Substitutions in a minibinder against a Pseudomonas LytTR domain

The starting design is a helical, 91-residue minibinder that rests mainly through its first and third helices on the HTH LytTR-type domain of the positive alginate biosynthesis regulatory protein of Pseudomonas aeruginosa. All structures and binding effects described here are computed, not measured.

Target sequence: ISARTRKGIELIPLEEVIFFIADHKYVTLRHAQGEVLLDEPLKALEDEFGERFVRIHRNALVARERIERLQRTPLGHFQLYLKGLDGDALTVSRRHVAGVRRLMHQ

Starting binder sequence: SMAYYQMLADLLMVADKNEELLKDKKFKKEYDKFADEYDDALFKKDEKAIEKTIKKHEKVIKKALKNPKVRKAIDAIANGEDIEKVLKKLQ

Modelled complex:
């Protein structure tokens, strides 16, 4: 699977991709070996890879197969734990919580 | 102020379901702006942005908390009622 970056084309196995996170001008692809910056907008990535990735926030797509646990924190927010992130968590926006829950109960 | 942050999270879930509050287009515009900015600040885990967003939108938060149905729902959740059951009652 190829990913287009500012530094050229890199071949990254899709099954190794953990998330895509948009930050201002770029999208960060996180995979098993590290991170890569992409020029493609998050919507284009969602349209192309939507069967394997789910939107959890306006700024984030995560690999469906890597979703481990959804936790409501003591502060009332929802955090999503992913395989391969070693305890780090991504915040799920309130609008996407129900969709993530439905996906996890299948 | 852990209790306050938890109340805000509950407020956002409850107010999203309150048709009376959201049919006021002026309120809805300001509420949606607050909610989106707050979600973004939470995503970045940016403590300063969280506090700035709360201060910036203080009036819309206060107005939402004055709604009797919103207040009743938040109180029920704070007293241990299941949030999904409370949210269903708002429909």
């Amino acid at each position: 699977i190829s990913a287009r970056t500012r530094k050229g084309i890199e071949l990254i196995p899709l099954e190794e991709v953990i998330f895509f996170i948009a930050d201002h001008k770029y999208v960060t692809l996180r995979h098993a070996q590290g991170e890569v910056l992409l020029d493609e907008p998050l919507k284009a990535l969602e349209d192309e890879f939507g069967e394997r990735f789910v939107r959890i926030h306006r700024n984030a797509l995560v690999a469906r197969e890597r979703i481990e646990r959804l936790q409501r924190t003591p502060l009332g927010h929802f955090q999503l734990y992913l395989k391969g992130l070693d305890g780090d968590a991504l915040t799920v926006s309130r609008r996407h919580v129900a969709g993530v829950r439905r996906l996890m109960h299948q | 102020s852990m209790a306050y942050y938890q109340m805000l999270a509950d407020l956002l879930m409850v107010a999203d379901k309150n048709e009376e509050l959201l049919k006021d287009k002026k309120f809805k515009k300001e509420y949606d702006k607050f909610a989106d900015e707050y979600d973004d600040a939470l995503f970045k885990k940016d403590e300063k942005a969280i506090e700035k967003t709360i201060k910036k939108h203080e009036k819309v938060i206060k107005k939402a908390l004055k709604n009797p149905k919103v207040r009743k729902a938040i109180d029920a959740i704070a007293n241990g009622e299941d949030i999904e059951k409370v949210l269903k009652k708002l429909q």

Along binder helix 1, M2, Q6 and A9 lie against target L75 and G76, D10 pairs with target R72, and L12, M13 and D16 gather around target R94. From helix 3, D32, D39 and D40 form salt bridges with target R95, R94 and R58, respectively, while L42 meets target H77 and F43 settles among target I21, H57, A60 and T91. Binder K45 hydrogen-bonds to the backbone of target A89, and binder E84 pairs with target R101. Each variant is built on the reference, the best design so far, and compared with it.

1. Changing F to M at position 43, in helix 3, is predicted to impair binding. The phenylalanine ring lies against target I21, H57, A60 and T91, whereas the methionine variant cannot be placed reliably on the target. Methionine is also hydrophobic, so the ring's shape and rigidity probably matter.

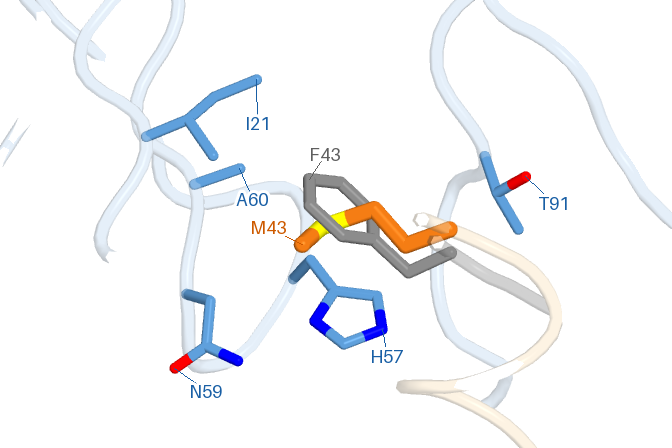
F to M at position 43 beside target I21, H57, N59, A60 and T91, with the old side chain gray, the new one orange and target residues blue. Each close-up shows one of several predicted models, with close polar atoms joined by dashes; the text goes by what most predictions agree on, which may be fewer bonds.

2. Two helix 3 substitutions, Y to L at position 38 and D to E at position 39, are together predicted to impair binding severely. Binder Y38 has no lasting target contact, while D39 has a backbone hydrogen bond with target H57, touches S93 and pairs with R94. No dependable arrangement emerges for the variant, and the two effects cannot be separated.

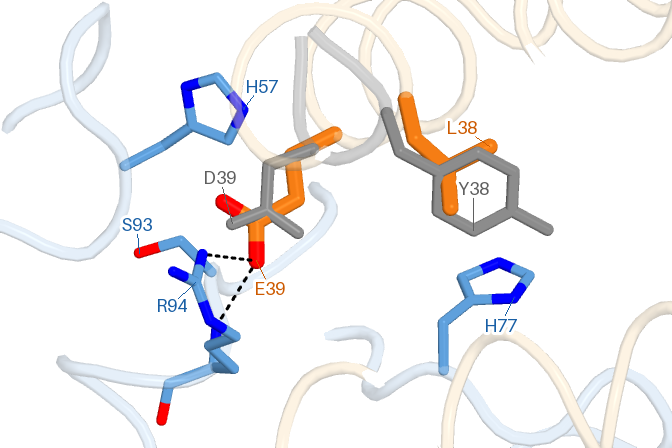
Y to L at position 38 and D to E at position 39, with target H57, H77, S93 and R94.

3. Substituting Y to A at position 5, in helix 1, leaves predicted binding about the same. The tyrosine only grazes target L75, and alanine brushes L75 and H77, so the large ring seems to contribute little. The starting design remains the reference.

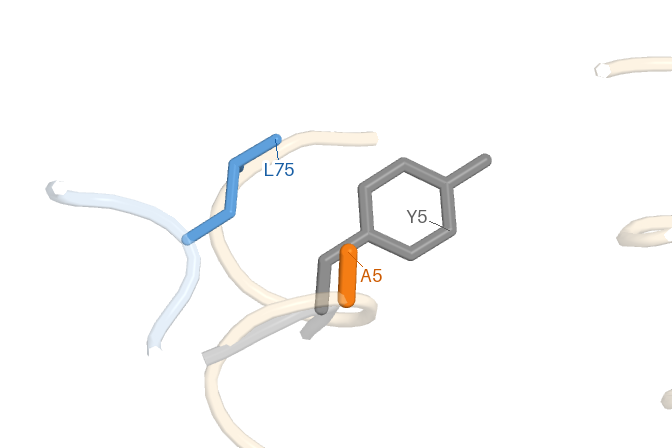
Y to A at position 5, beside target L75.

4. With Y to V at position 5, predicted binding hardly changes. Valine keeps the faint contact with target L75 and skims H77. Elsewhere, binder M13 gains contact with target F78, and binder D32 and A35 with target R94, but these additions bring no clear benefit and tyrosine stays.

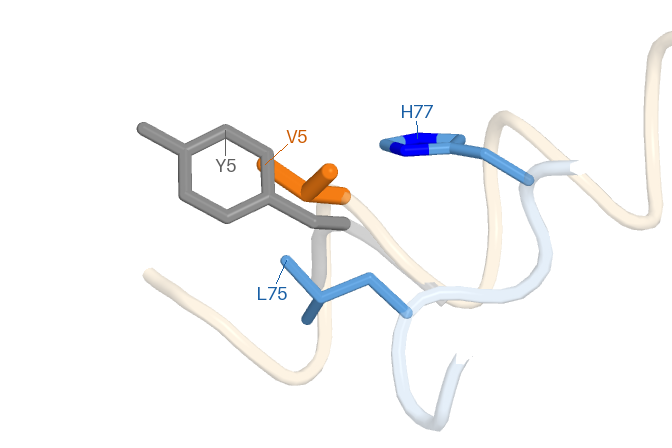
Y to V at position 5, beside target L75 and H77.

5. Combining M to K at position 7 with D to E at position 39 is predicted to impair binding. Binder M7, in helix 1, has no persistent target partner, while D39 engages target H57, S93 and R94. The variant's placement is too uncertain to show what replaces those contacts, and neither substitution can be blamed alone.

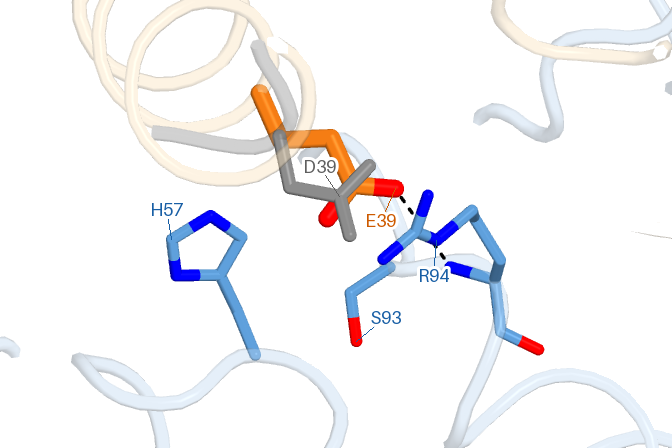
D to E at position 39, with target H57, S93 and R94.

6. A change of D to L at position 10, in helix 1, is predicted to impair binding. The salt bridge to target R72 gives way to a glancing contact, and those from binder D32 and E84 to target R95 and R101 also disappear. New packing elsewhere against target P74, L90 and R94 apparently fails to make up for the lost charge pairing.

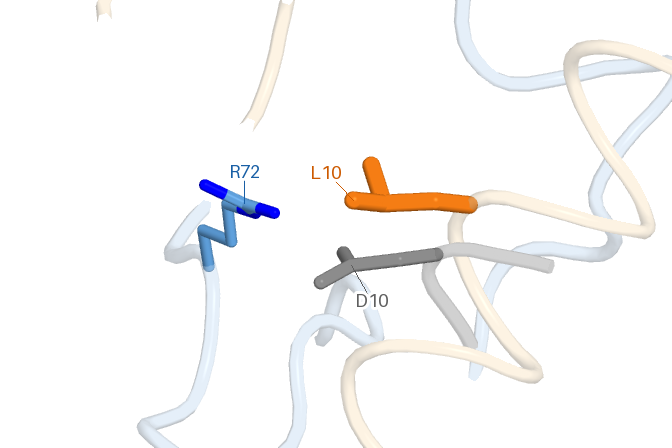
D to L at position 10, beside target R72.

7. The substitution M to S at position 2 has little effect on predicted binding and is not kept. Methionine, at the start of helix 1, leans on target L75, which the shorter serine scarcely reaches. Salt bridges from binder D39 and E84 to target R94 and R101 also drop out; the contacts do not explain why this costs so little.

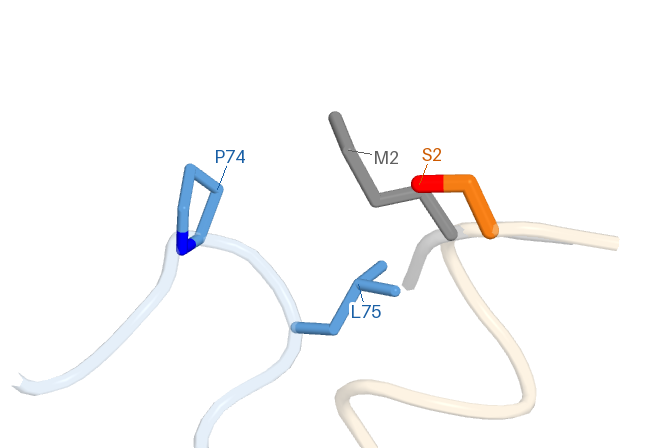
M to S at position 2, beside target P74 and L75.

8. Together, L to M at position 11 and D to E at position 32 are predicted to improve binding slightly. Position 11, in helix 1, has no settled target contact before or after, and position 32, in helix 3, loses its salt bridge to target R95. The contacts therefore do not account for the gain, nor can either substitution claim it alone. Both enter the reference.

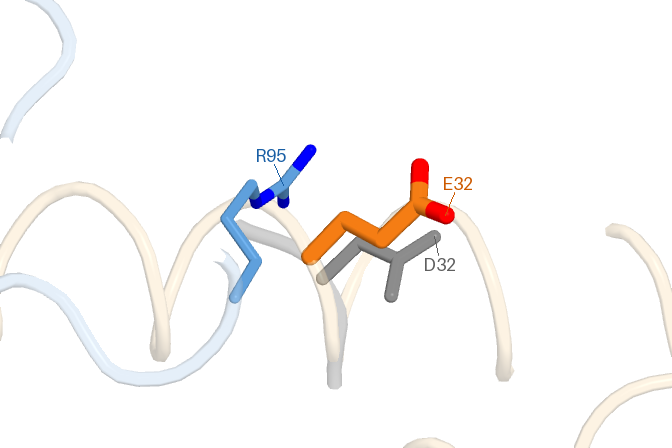
D to E at position 32, beside target R95.

9. Changing D to W at position 40, in helix 3, leaves predicted binding roughly level. A salt bridge to target R58 is exchanged for packing against target D23 and N59, while target R95 switches from binder D36 to D16 and E32. The broad indole ring may repay the lost charge pair, but it is not carried forward.

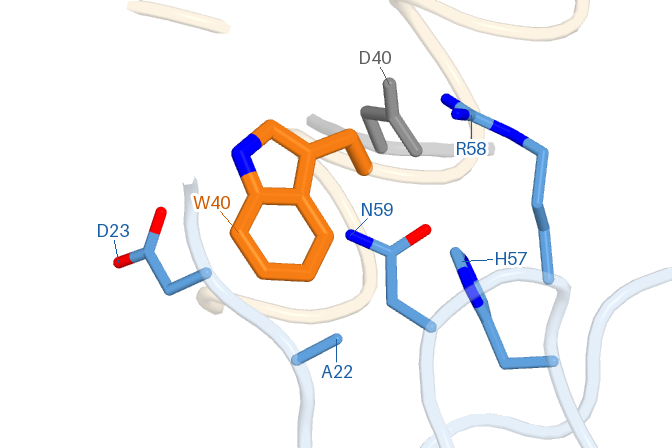
D to W at position 40, with target A22, D23, H57, R58 and N59.

10. For M to F at position 13, in helix 1, the prediction is essentially unchanged binding. Methionine contacts target R94; the ring does too, and also reaches F78 and V97. Binder K45 gains a salt bridge with target D88 as well. Added contact does not by itself mean an advantage, and methionine stays.

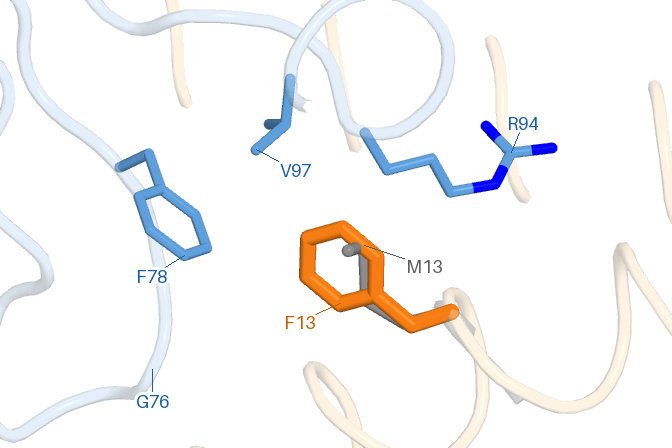
M to F at position 13, with target G76, F78, R94 and V97.

11. Substituting I to D at position 83, in helix 6, is predicted to improve binding slightly. Isoleucine only skims target R72, whereas aspartate forms a salt bridge with target R101, taking over from binder E84. Meanwhile binder Q6 gains a hydrogen bond to the backbone of target P74, and binder M2 loses its packing against target L75. Position 83 may be the better place from which to meet R101, and D83 joins the reference.

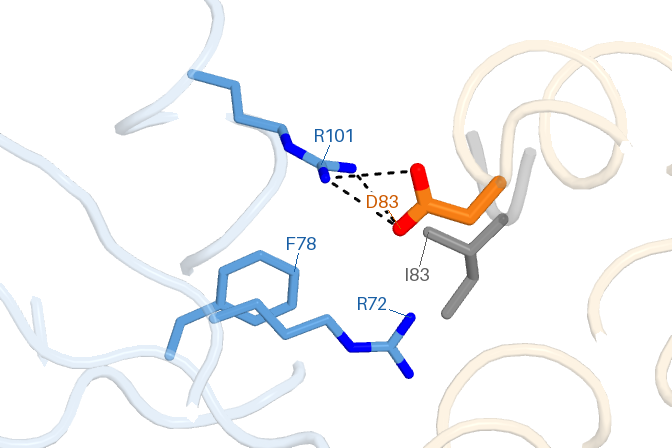
I to D at position 83, with target R72, F78 and R101.

12. On this updated reference, D to W at position 40 makes no appreciable difference to predicted binding. Tryptophan again gives up target R58 to lie against D23 and N59, and this time binder D36 picks up the arginine. The site appears to accept either charge pairing or aromatic packing, and aspartate is retained.

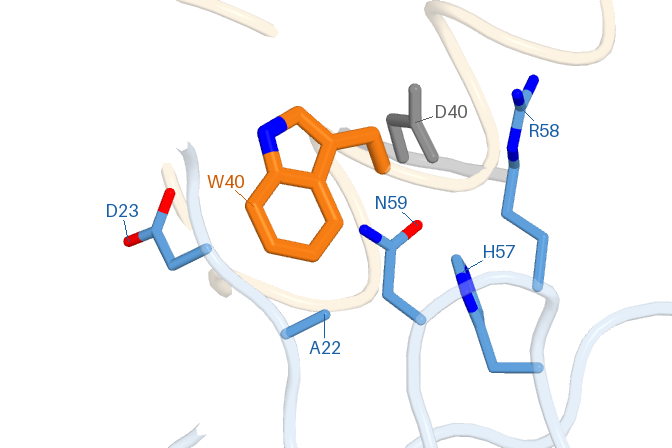
D to W at position 40, shown against target A22, D23, H57, R58 and N59.

13. The substitution F to K at position 43 is predicted to impair binding greatly. The ring that covers target I21, H57, A60 and T91 is removed, and the binder has no convincing placement. A flexible, charged side chain probably suits this partly nonpolar patch poorly.

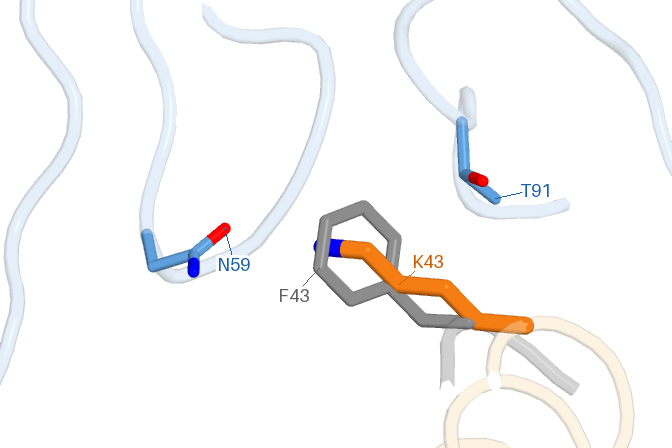
F to K at position 43 near target N59 and T91, with the old binder superimposed on the new pose.

14. Pairing F to D at position 43 with K to G at position 45 is predicted to impair binding sharply. In the reference, F43 covers the patch around target I21 and A60, and K45, in the following binder loop, hydrogen-bonds to the backbone of target A89. The variant yields no trustworthy complex. Losing the ring is a plausible cause, although glycine may also loosen the loop.

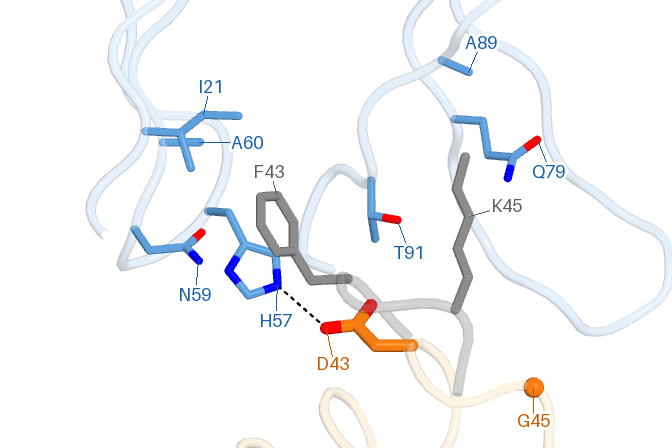
F to D at position 43 and K to G at position 45, with target I21, H57, N59, A60, Q79, A89 and T91.

15. Made alone, D to E at position 39 is predicted to improve binding. Glutamate preserves the contacts with target H57 and S93 and the salt bridge to R94, and adds packing against R94 and a hydrogen bond to its backbone. Binder L12 also gains a backbone hydrogen bond with R94, and binder F43 reaches target L90. The extra methylene seems to let the acid fit more closely, and E39 enters the reference. The losses in variants 2 and 5 may thus reflect the accompanying substitutions or the earlier background.

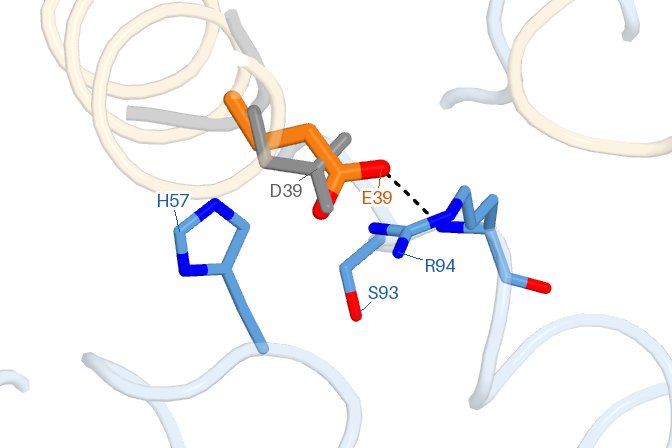
D to E at position 39, beside target H57, S93 and R94.

16. Changing E to D at both positions 32 and 39 is predicted to impair binding severely. Either acid at position 32 pairs with target R95 in this comparison. D39 keeps its salt bridge to target R94 but loses the packing and backbone hydrogen bond there, and binder L12 and F43 lose contacts too. This agrees with variant 15, though position 32 may share in the loss.

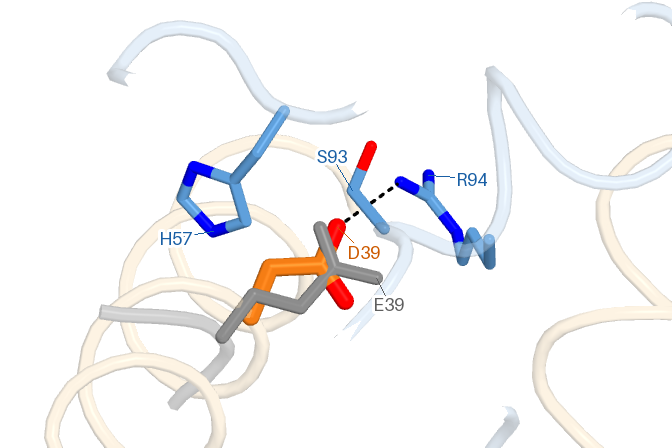
E to D at position 39, beside target H57, S93 and R94.

17. With K to D at position 66, in helix 4, predicted binding stays about where it was. Neither side chain holds a target contact, which probably explains why reversing the charge matters so little, even against an arginine-rich site. Lysine is kept.

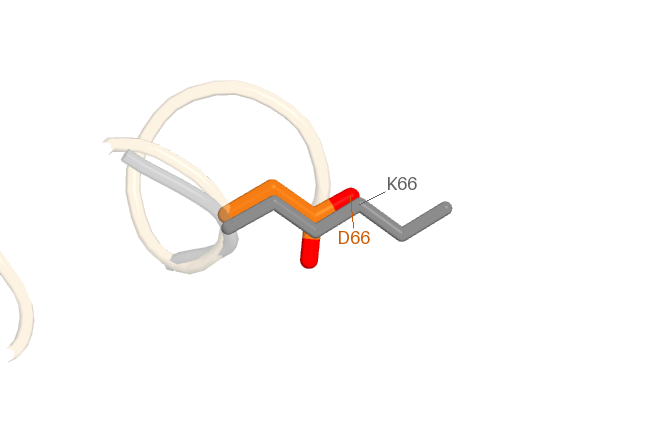
K to D at position 66, with no target residue near enough to draw.

18. A change of F to E at position 43 is predicted to impair binding greatly. The reference ring contacts target I21, H57, N59, A60, L90 and T91, of which glutamate retains only T91. The backbone hydrogen bonds of binder L12 with target R94 and binder E39 with target H57 also vanish, suggesting that the ring helps seat the wider interface.

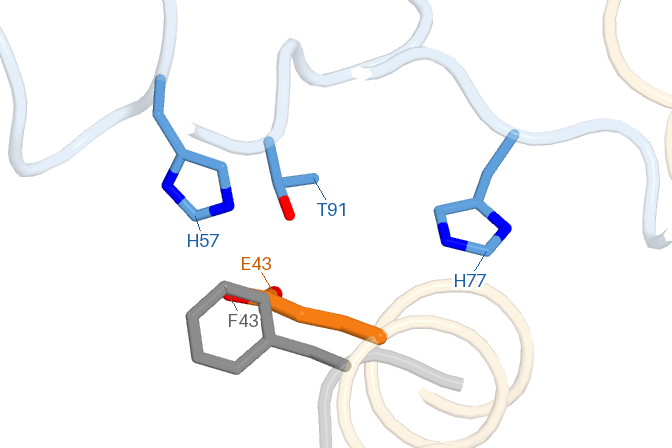
F to E at position 43 near target H57, H77 and T91, with the old binder superimposed on the new pose.

The best design overall is variant 15, carrying L to M at position 11, D to E at positions 32 and 39, and I to D at position 83. It is predicted to bind far better than the starting design, with moderate confidence in the modelled interface.

Final binder sequence: SMAYYQMLADMLMVADKNEELLKDKKFKKEYEKFADEYEDALFKKDEKAIEKTIKKHEKVIKKALKNPKVRKAIDAIANGEDDEKVLKKLQ

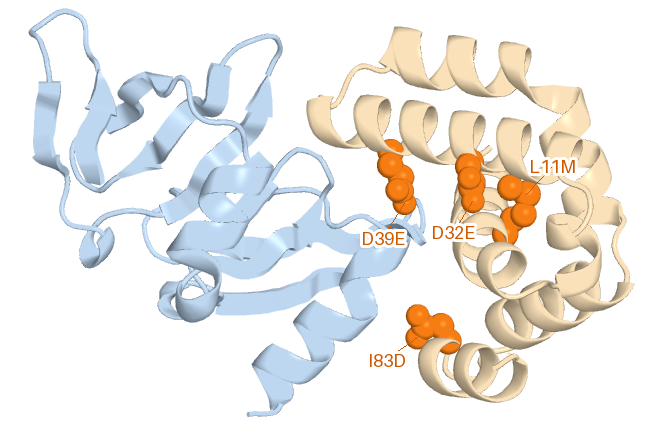
The final complex, with the target pale blue, the binder pale orange and side chains that differ from the start as orange spheres.

Against this target, the predictions favor an aromatic anchor surrounded by well-placed acids. Binder helix 3 carries the core: phenylalanine at position 43 for the patch around target I21, H57 and A60, and glutamate in preference to aspartate at position 39 for target S93 and R94. Acids at binder positions 10 and 83 suit target R72 and R101, the latter with only a slight predicted gain, while binder D16, E32, D36 and D40 meet the arginines at target positions 58, 94 and 95.

Binder positions 2, 5, 13, 40 and 66 tolerate the substitutions tried without clear predicted benefit. The predictions argue against replacing F43 with methionine and especially with a charged residue, exchanging the acid at position 10 for leucine, or shortening the acids at positions 32 and 39 together. Binder M7 and Y38 are safest left alone, although neither is tested in isolation.